The target was translation initiation factor IF-3 from Verrucomicrobiota, possibly a single domain of it: MRVILAATGQQLGVMKLSDAIRKAQEMGLDLVEVAASANPPVCRIVDFGKFKYEAAKHEKEKRNVSSKLKEIKFRVNIDEHDYETKMRHAEEFLDKGNKVRVQLQFRGREMAHQELGMQLMARVKTDLVTMAHVEMEPKLLGKSVTMTLAPLPQNKRKRNFSTDGDLPPLEDGDEDEEAAAEEEA

The starting minibinder had the sequence: SNPAAELMRELDNESRGMSRREKKRLVRRKVRRLRRRYPVRLRRYNGHYEVELVDDGIRFVLFFYVGDGDNDDDFIIVYIRYRDAGDNQ

The predicted pose of the binder on its target:
């Protein structure tokens, strides 16, 4: 394995694991491998307390920059319990730095009540105002109304729906039979 | 052949599509299997795990987080610490 002295960045060369451990012990330090799939593996001789603190901090920052787009689907006639469950999911996604696409898909005669769909989207927007800003306003596209929310800066987020530690496993694709028709070429 | 790195590859491969609860059960099951071959200690604090095992006189300590159920970041390995098994902490 390749060994690097972290304090200086000095490469100490390739050596056996046992020799690297001994070298770290002689310095009063620890031998650590960051889980990267290097070949040969790269190990560092580090102050473990400092490394552990910095690794935890770096990992948190990495999660913040690695944002994704998550999708949550609503129906016009959603009941209050299901609404609150989906809103807790939305807040969790936003709190992790993810964008949220809110999609309301109309079925059958629901198309005649597009105003109710827009009212629901306005409710979602209002209820998430302390977690996100609107990146794309609600727009009717075919049989659905879609908006995109982007998370506020981490220090400005305030959860409103976080009451339980455990959420029911709701699959975003539970209602996907209609959503699957959207795709692109 | 690092048994800690092997454990993480197994967790990553088998955890796809699992809930956080299911992933925690997977970790406990894998640790139970490892205890048949190695002295293994499992600790948990503040949303992450520490798996300590000894093989061939070397102590491996794996730190990782359990993600939210998306494949991205499902088991985020922070590091593997190598120590002489004879060391007293």

All structures and binding outcomes described here came from computation rather than experiment.

The substitution Asp84→Phe was predicted to strengthen binding greatly. On the binder's fourth strand, the aspartate had only grazed target Ile21 and Gln25, whereas the phenylalanine lay against Ser18, Ile21, Arg22 and Gln25 in a shifted pose. A nonpolar ring probably covered this helical surface better than a small, charged group. This design became the parent sequence.

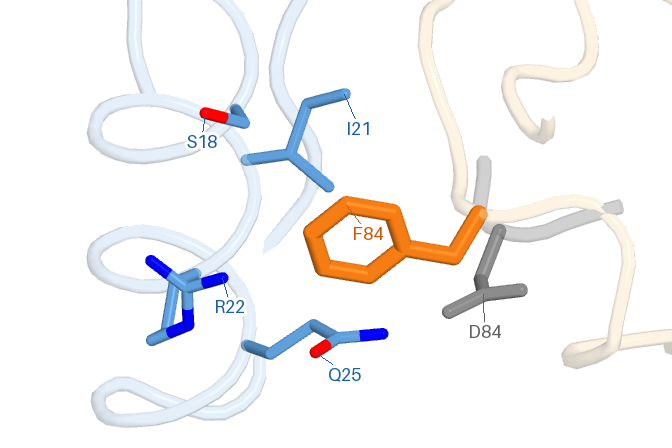
Asp84→Phe beside target Ser18, Ile21, Arg22 and Gln25, with the old side chain gray, the new one orange and target residues blue. Only one of the repeated predictions is pictured each time, with dashes for its possible hydrogen bonds; some don't hold up in repeat predictions, and the text doesn't count them.

A design combining Arg32→Ile/Asp72→Pro/Ile80→Leu was inferior by the score and was set aside. Binder position 32 had no lasting target contact in either form, while loop position 72 lost a faint contact with target Leu69. Leu80 preserved the backbone hydrogen bond to target Glu33, but binder Arg81 lost its salt bridge to target Asp30, and Phe84 drew away from target Gln25. No single substitution could be blamed.

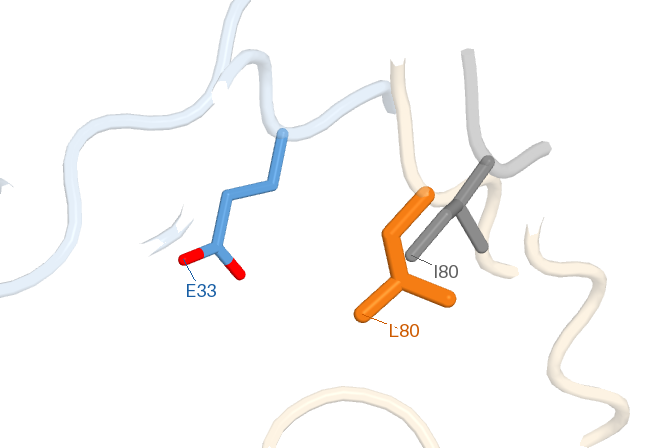
Ile80→Leu beside target Glu33.

With Asn71→Asp/Tyr79→Phe/Phe84→Asn, the modelled interaction got weaker, and the parent sequence was retained. Loop position 71 lost its light contacts with target Lys62, Arg63 and Lys68. Phe79 added target Val32 and Val34 to the tyrosine's partners, Phe48 and Phe51, while Asn84 traded the ring's broad packing for a hydrogen bond to target Gln25. That trade was a plausible cause, although this design did not isolate it.

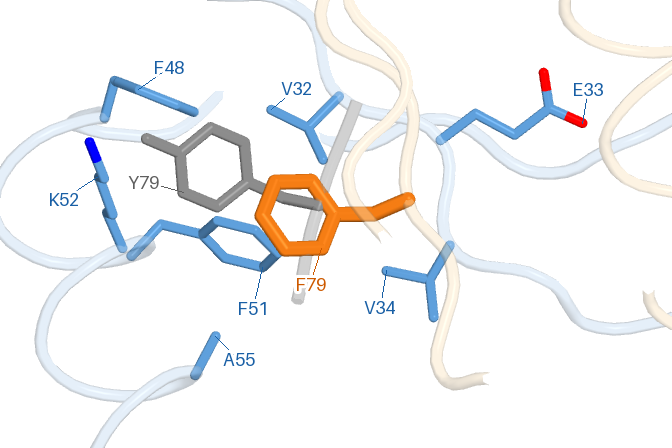
Tyr79→Phe among target residues including Val32, Val34, Phe48 and Phe51.

Gly47→Ala left predicted binding essentially unchanged and was not adopted. Neither residue engaged the target consistently from this binder loop, so the added methyl group presumably had little to act on. The pose moved, breaking the salt bridge between binder Arg81 and target Asp30 at no evident net cost.

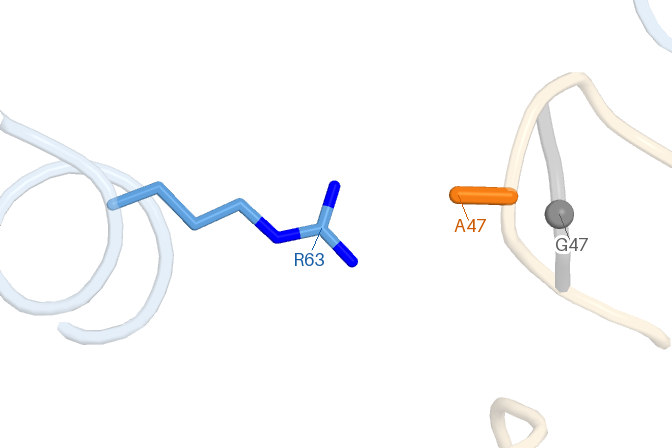
Gly47→Ala shown with target Arg63.

Val78→Pro, in the loop leading into the binder's fourth strand, was predicted to boost binding. Both residues only brushed target Glu33, Val34 and Ala35, so local contacts did not explain the gain. As the pose adjusted, binder Tyr65 met target Arg63, and binder Arg81 rested against target Asp30 instead of forming a salt bridge. Proline restricts backbone rotation and may have steadied the entry to the strand. It was incorporated into the parent sequence.

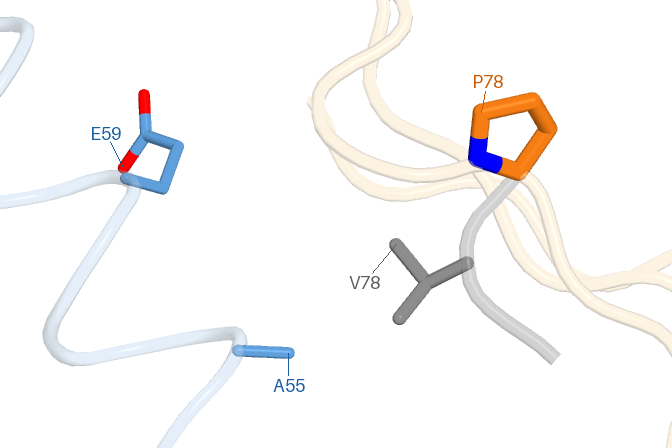
Val78→Pro shown with target Ala55 and Glu59.

Phe84→Arg was predicted to diminish binding sharply and was rejected. The ring's packing along the target helix disappeared, and the arginine placed its positive charge near target Arg22. Electrostatic repulsion probably compounded the loss of nonpolar contact.

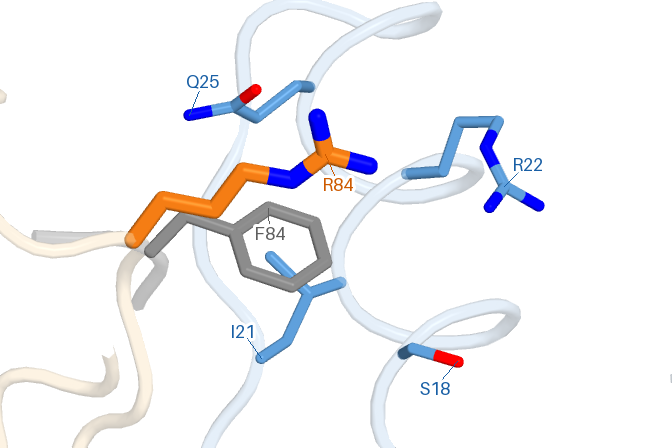
Phe84→Arg beside target Ser18, Ile21, Arg22 and Gln25.

The Ile77→Pro design was roughly level by the score with the parent sequence, which stayed in place. In this binder loop, isoleucine had rested on target Val34, whereas proline only skimmed Val34, Ala35 and Glu59. The isoleucine's packing therefore seemed dispensable, or was offset by a stiffer loop.

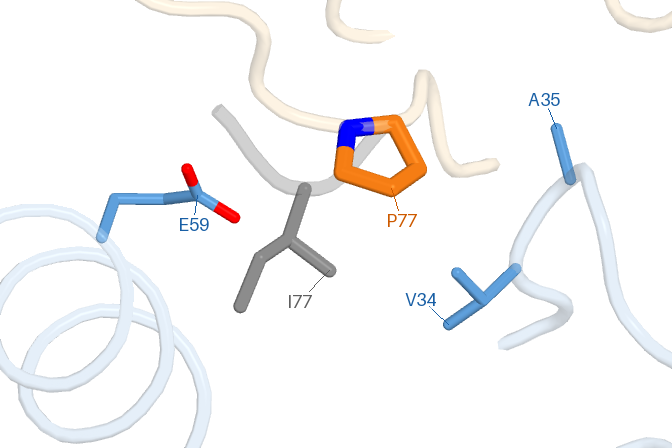
Ile77→Pro beside target Val34, Ala35 and Glu59.

Together, Arg44→Pro/Asn46→His/Asp74→Glu were predicted to weaken binding, and none was kept. These binder positions made no persistent target contact before or after, and binder Tyr45 even gained a hydrogen bond to target Lys52, leaving the decline unexplained by contacts. Proline lacks an amide hydrogen and might have disturbed the first strand at position 44, but its effect was not tested separately.

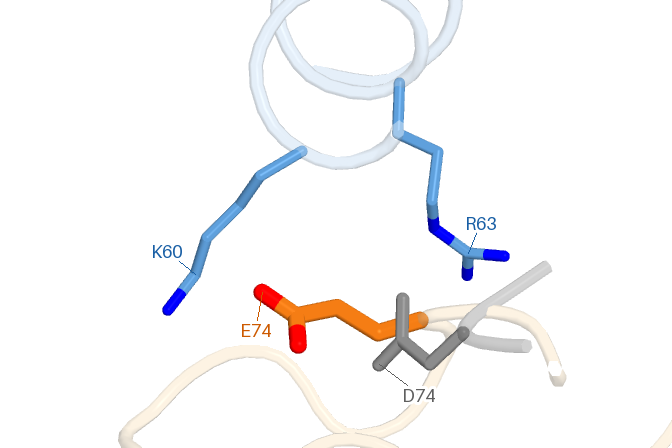
Asp74→Glu shown with target Lys60 and Arg63.

When Phe84→Asn was made alone, the modelled interaction got much weaker, so phenylalanine stayed. Asparagine again formed a hydrogen bond to target Gln25 in place of the ring's packing against Ser18, Ile21, Arg22 and Gln25. Such a bond must compete with water, and it apparently could not repay the lost coverage.

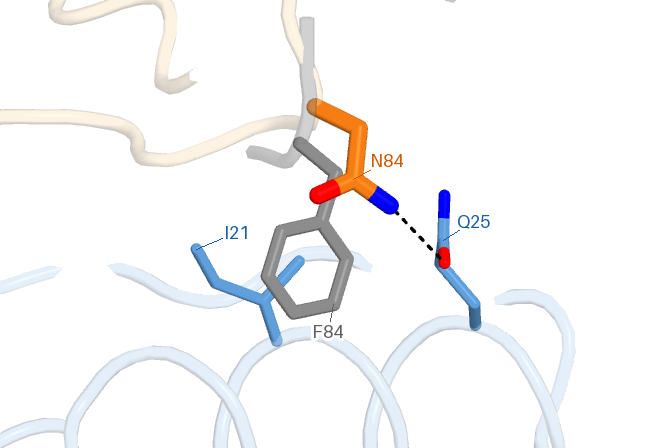
Phe84→Asn beside target Ile21 and Gln25.

Tyr79→Glu gave a design that was far inferior by the score and was discarded. From the fourth strand, the tyrosine had reached a hydrophobic patch formed by target Val32, Val34, Phe48 and Phe51. The glutamate variant could not be placed reliably on the target, so its contacts were unknown. Losing the ring and presenting a charge to this nonpolar surface was a likely reason.

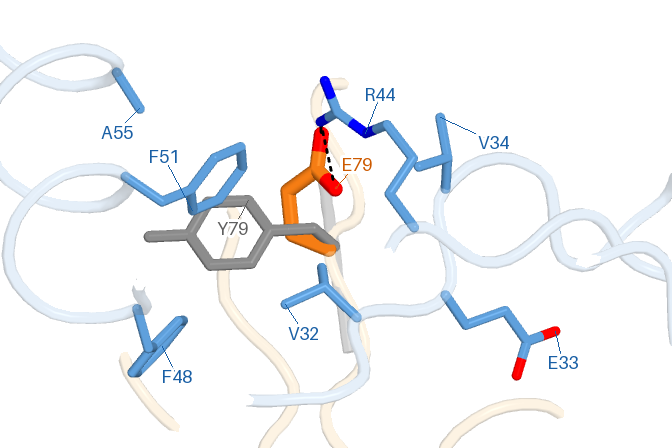
Tyr79→Glu shown with target residues including Val32, Val34, Phe48 and Phe51.

At the neighbouring position, Ile80→Trp was predicted to weaken binding severely and was not carried forward. The isoleucine's backbone had hydrogen-bonded to that of target Glu33, pairing a binder strand with a target strand. With tryptophan, no dependable arrangement of the complex emerged. The bulky indole may have obstructed the pairing, which the smaller leucine had preserved.

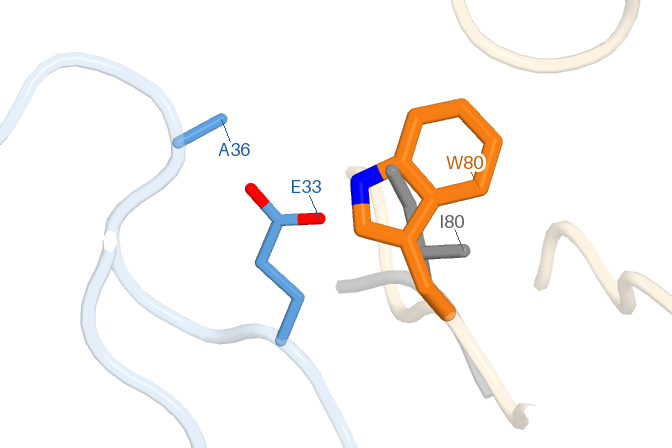
Ile80→Trp shown with target Glu33 and Ala36.

Phe84→Ser made the modelled interaction far weaker, leaving the parent sequence as it was. Serine scarcely reached target Ile21 and Gln25, and a restored salt bridge between binder Arg81 and target Asp30 did not compensate. Alongside aspartate, asparagine and arginine, this result suggested that position 84 needed nonpolar bulk against the target helix.

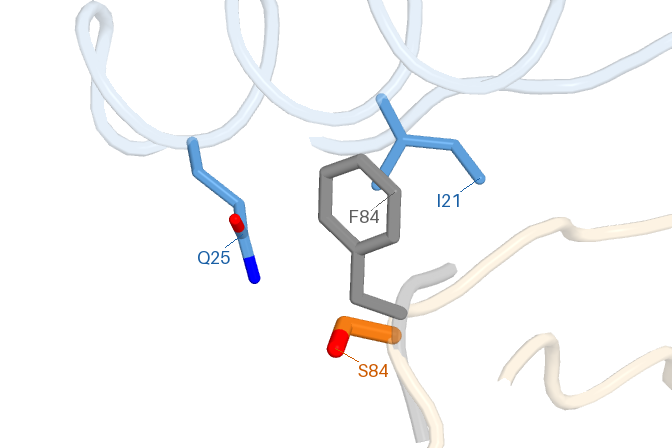
Phe84→Ser beside target Ile21 and Gln25.

Also on the fourth strand, Arg81→Ile was predicted to diminish binding greatly, and arginine was retained. Isoleucine kept the contact with target Phe48 but lost that with Asp30. In the altered pose, binder Ile76 and Tyr79 parted from target Glu59 and Phe48, respectively, and binder Arg20 approached the similarly charged target Arg63. Arginine probably suited this site because its long chain could lie against an aromatic ring while carrying positive charge toward an acid.

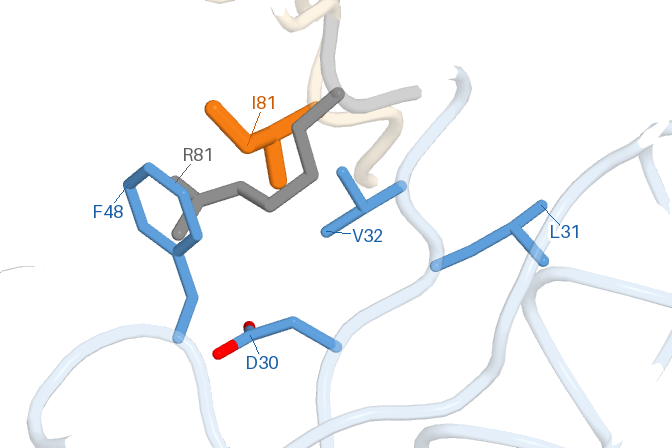
Arg81→Ile beside target Asp30, Leu31, Val32 and Phe48.

The modelled interaction stayed about the same with Arg44→Gln, which was not adopted. On the binder's first strand, arginine had lacked a stable target partner, and glutamine made only a glancing contact with target Glu183. Little appeared to be gained or lost.

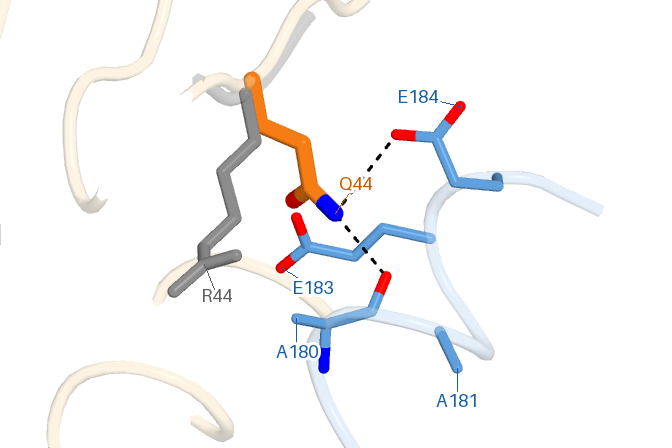
Arg44→Gln shown with target Ala180, Ala181, Glu183 and Glu184.

The combination Asn46→Asp/Ile77→Pro/Phe84→Leu was superior by the score and became the parent sequence. Where Asn46 had made no regular contact, Asp46 formed a salt bridge with target Lys70 and lay against Phe93, although it also neared the acidic Glu175. Pro77 loosened the contact with target Val34, and Leu84 kept only Ile21 of the ring's target partners. The shifted pose brought binder Asp12 onto target Ala35 and binder Arg43 onto target Pro169. The new contacts may have outweighed the reduced packing, but no substitution could be credited individually; only Ile77→Pro had been tried alone, with little effect.

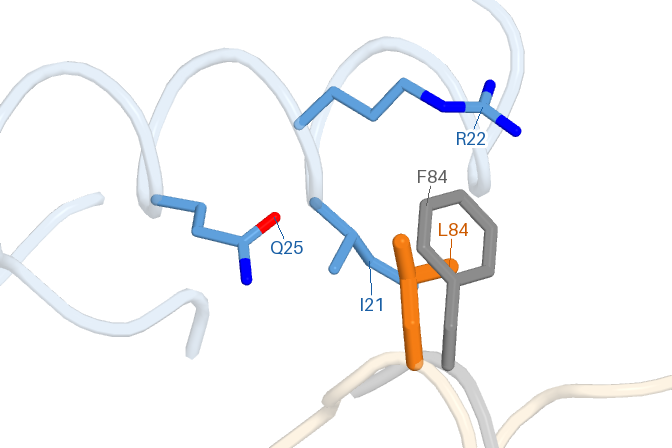
Phe84→Leu beside target Ile21, Arg22 and Gln25.

This design was the best overall and was predicted to bind far more strongly than the start, through a confidently modelled interface. It carried Asn46→Asp/Ile77→Pro/Val78→Pro/Asp84→Leu, giving the sequence: SNPAAELMRELDNESRGMSRREKKRLVRRKVRRLRRRYPVRLRRYDGHYEVELVDDGIRFVLFFYVGDGDNDDDFIPPYIRYRLAGDNQ

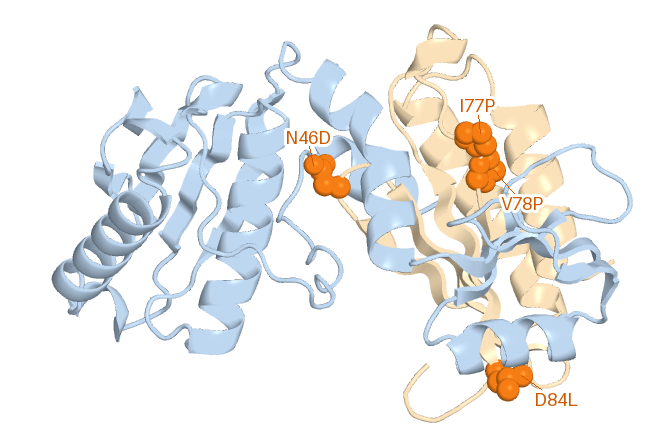
The whole final complex, with the target pale blue, the binder pale orange and side chains that differ from the start as orange spheres.

Overall, the predictions favored an interface carried by the binder's fourth strand, with Ile80 and Tyr82 making backbone hydrogen bonds to target Glu33 and Leu31, respectively. Along it, they favored an aromatic ring at position 79 for the hydrophobic patch around target Phe48 and Phe51, a moderately sized aliphatic residue at 80, and arginine at 81 near target Asp30 and Phe48. Position 84 did best with a sizeable nonpolar side chain on target Ile21, which binder Ile58 and Tyr82 also covered. Proline was favored at 78, whereas aspartate at 46, facing target Lys70, was supported only in combination. The predictions argued against an acid at 79, a very bulky ring at 80, a shorter branched hydrophobe at 81, and polar or charged residues at 84.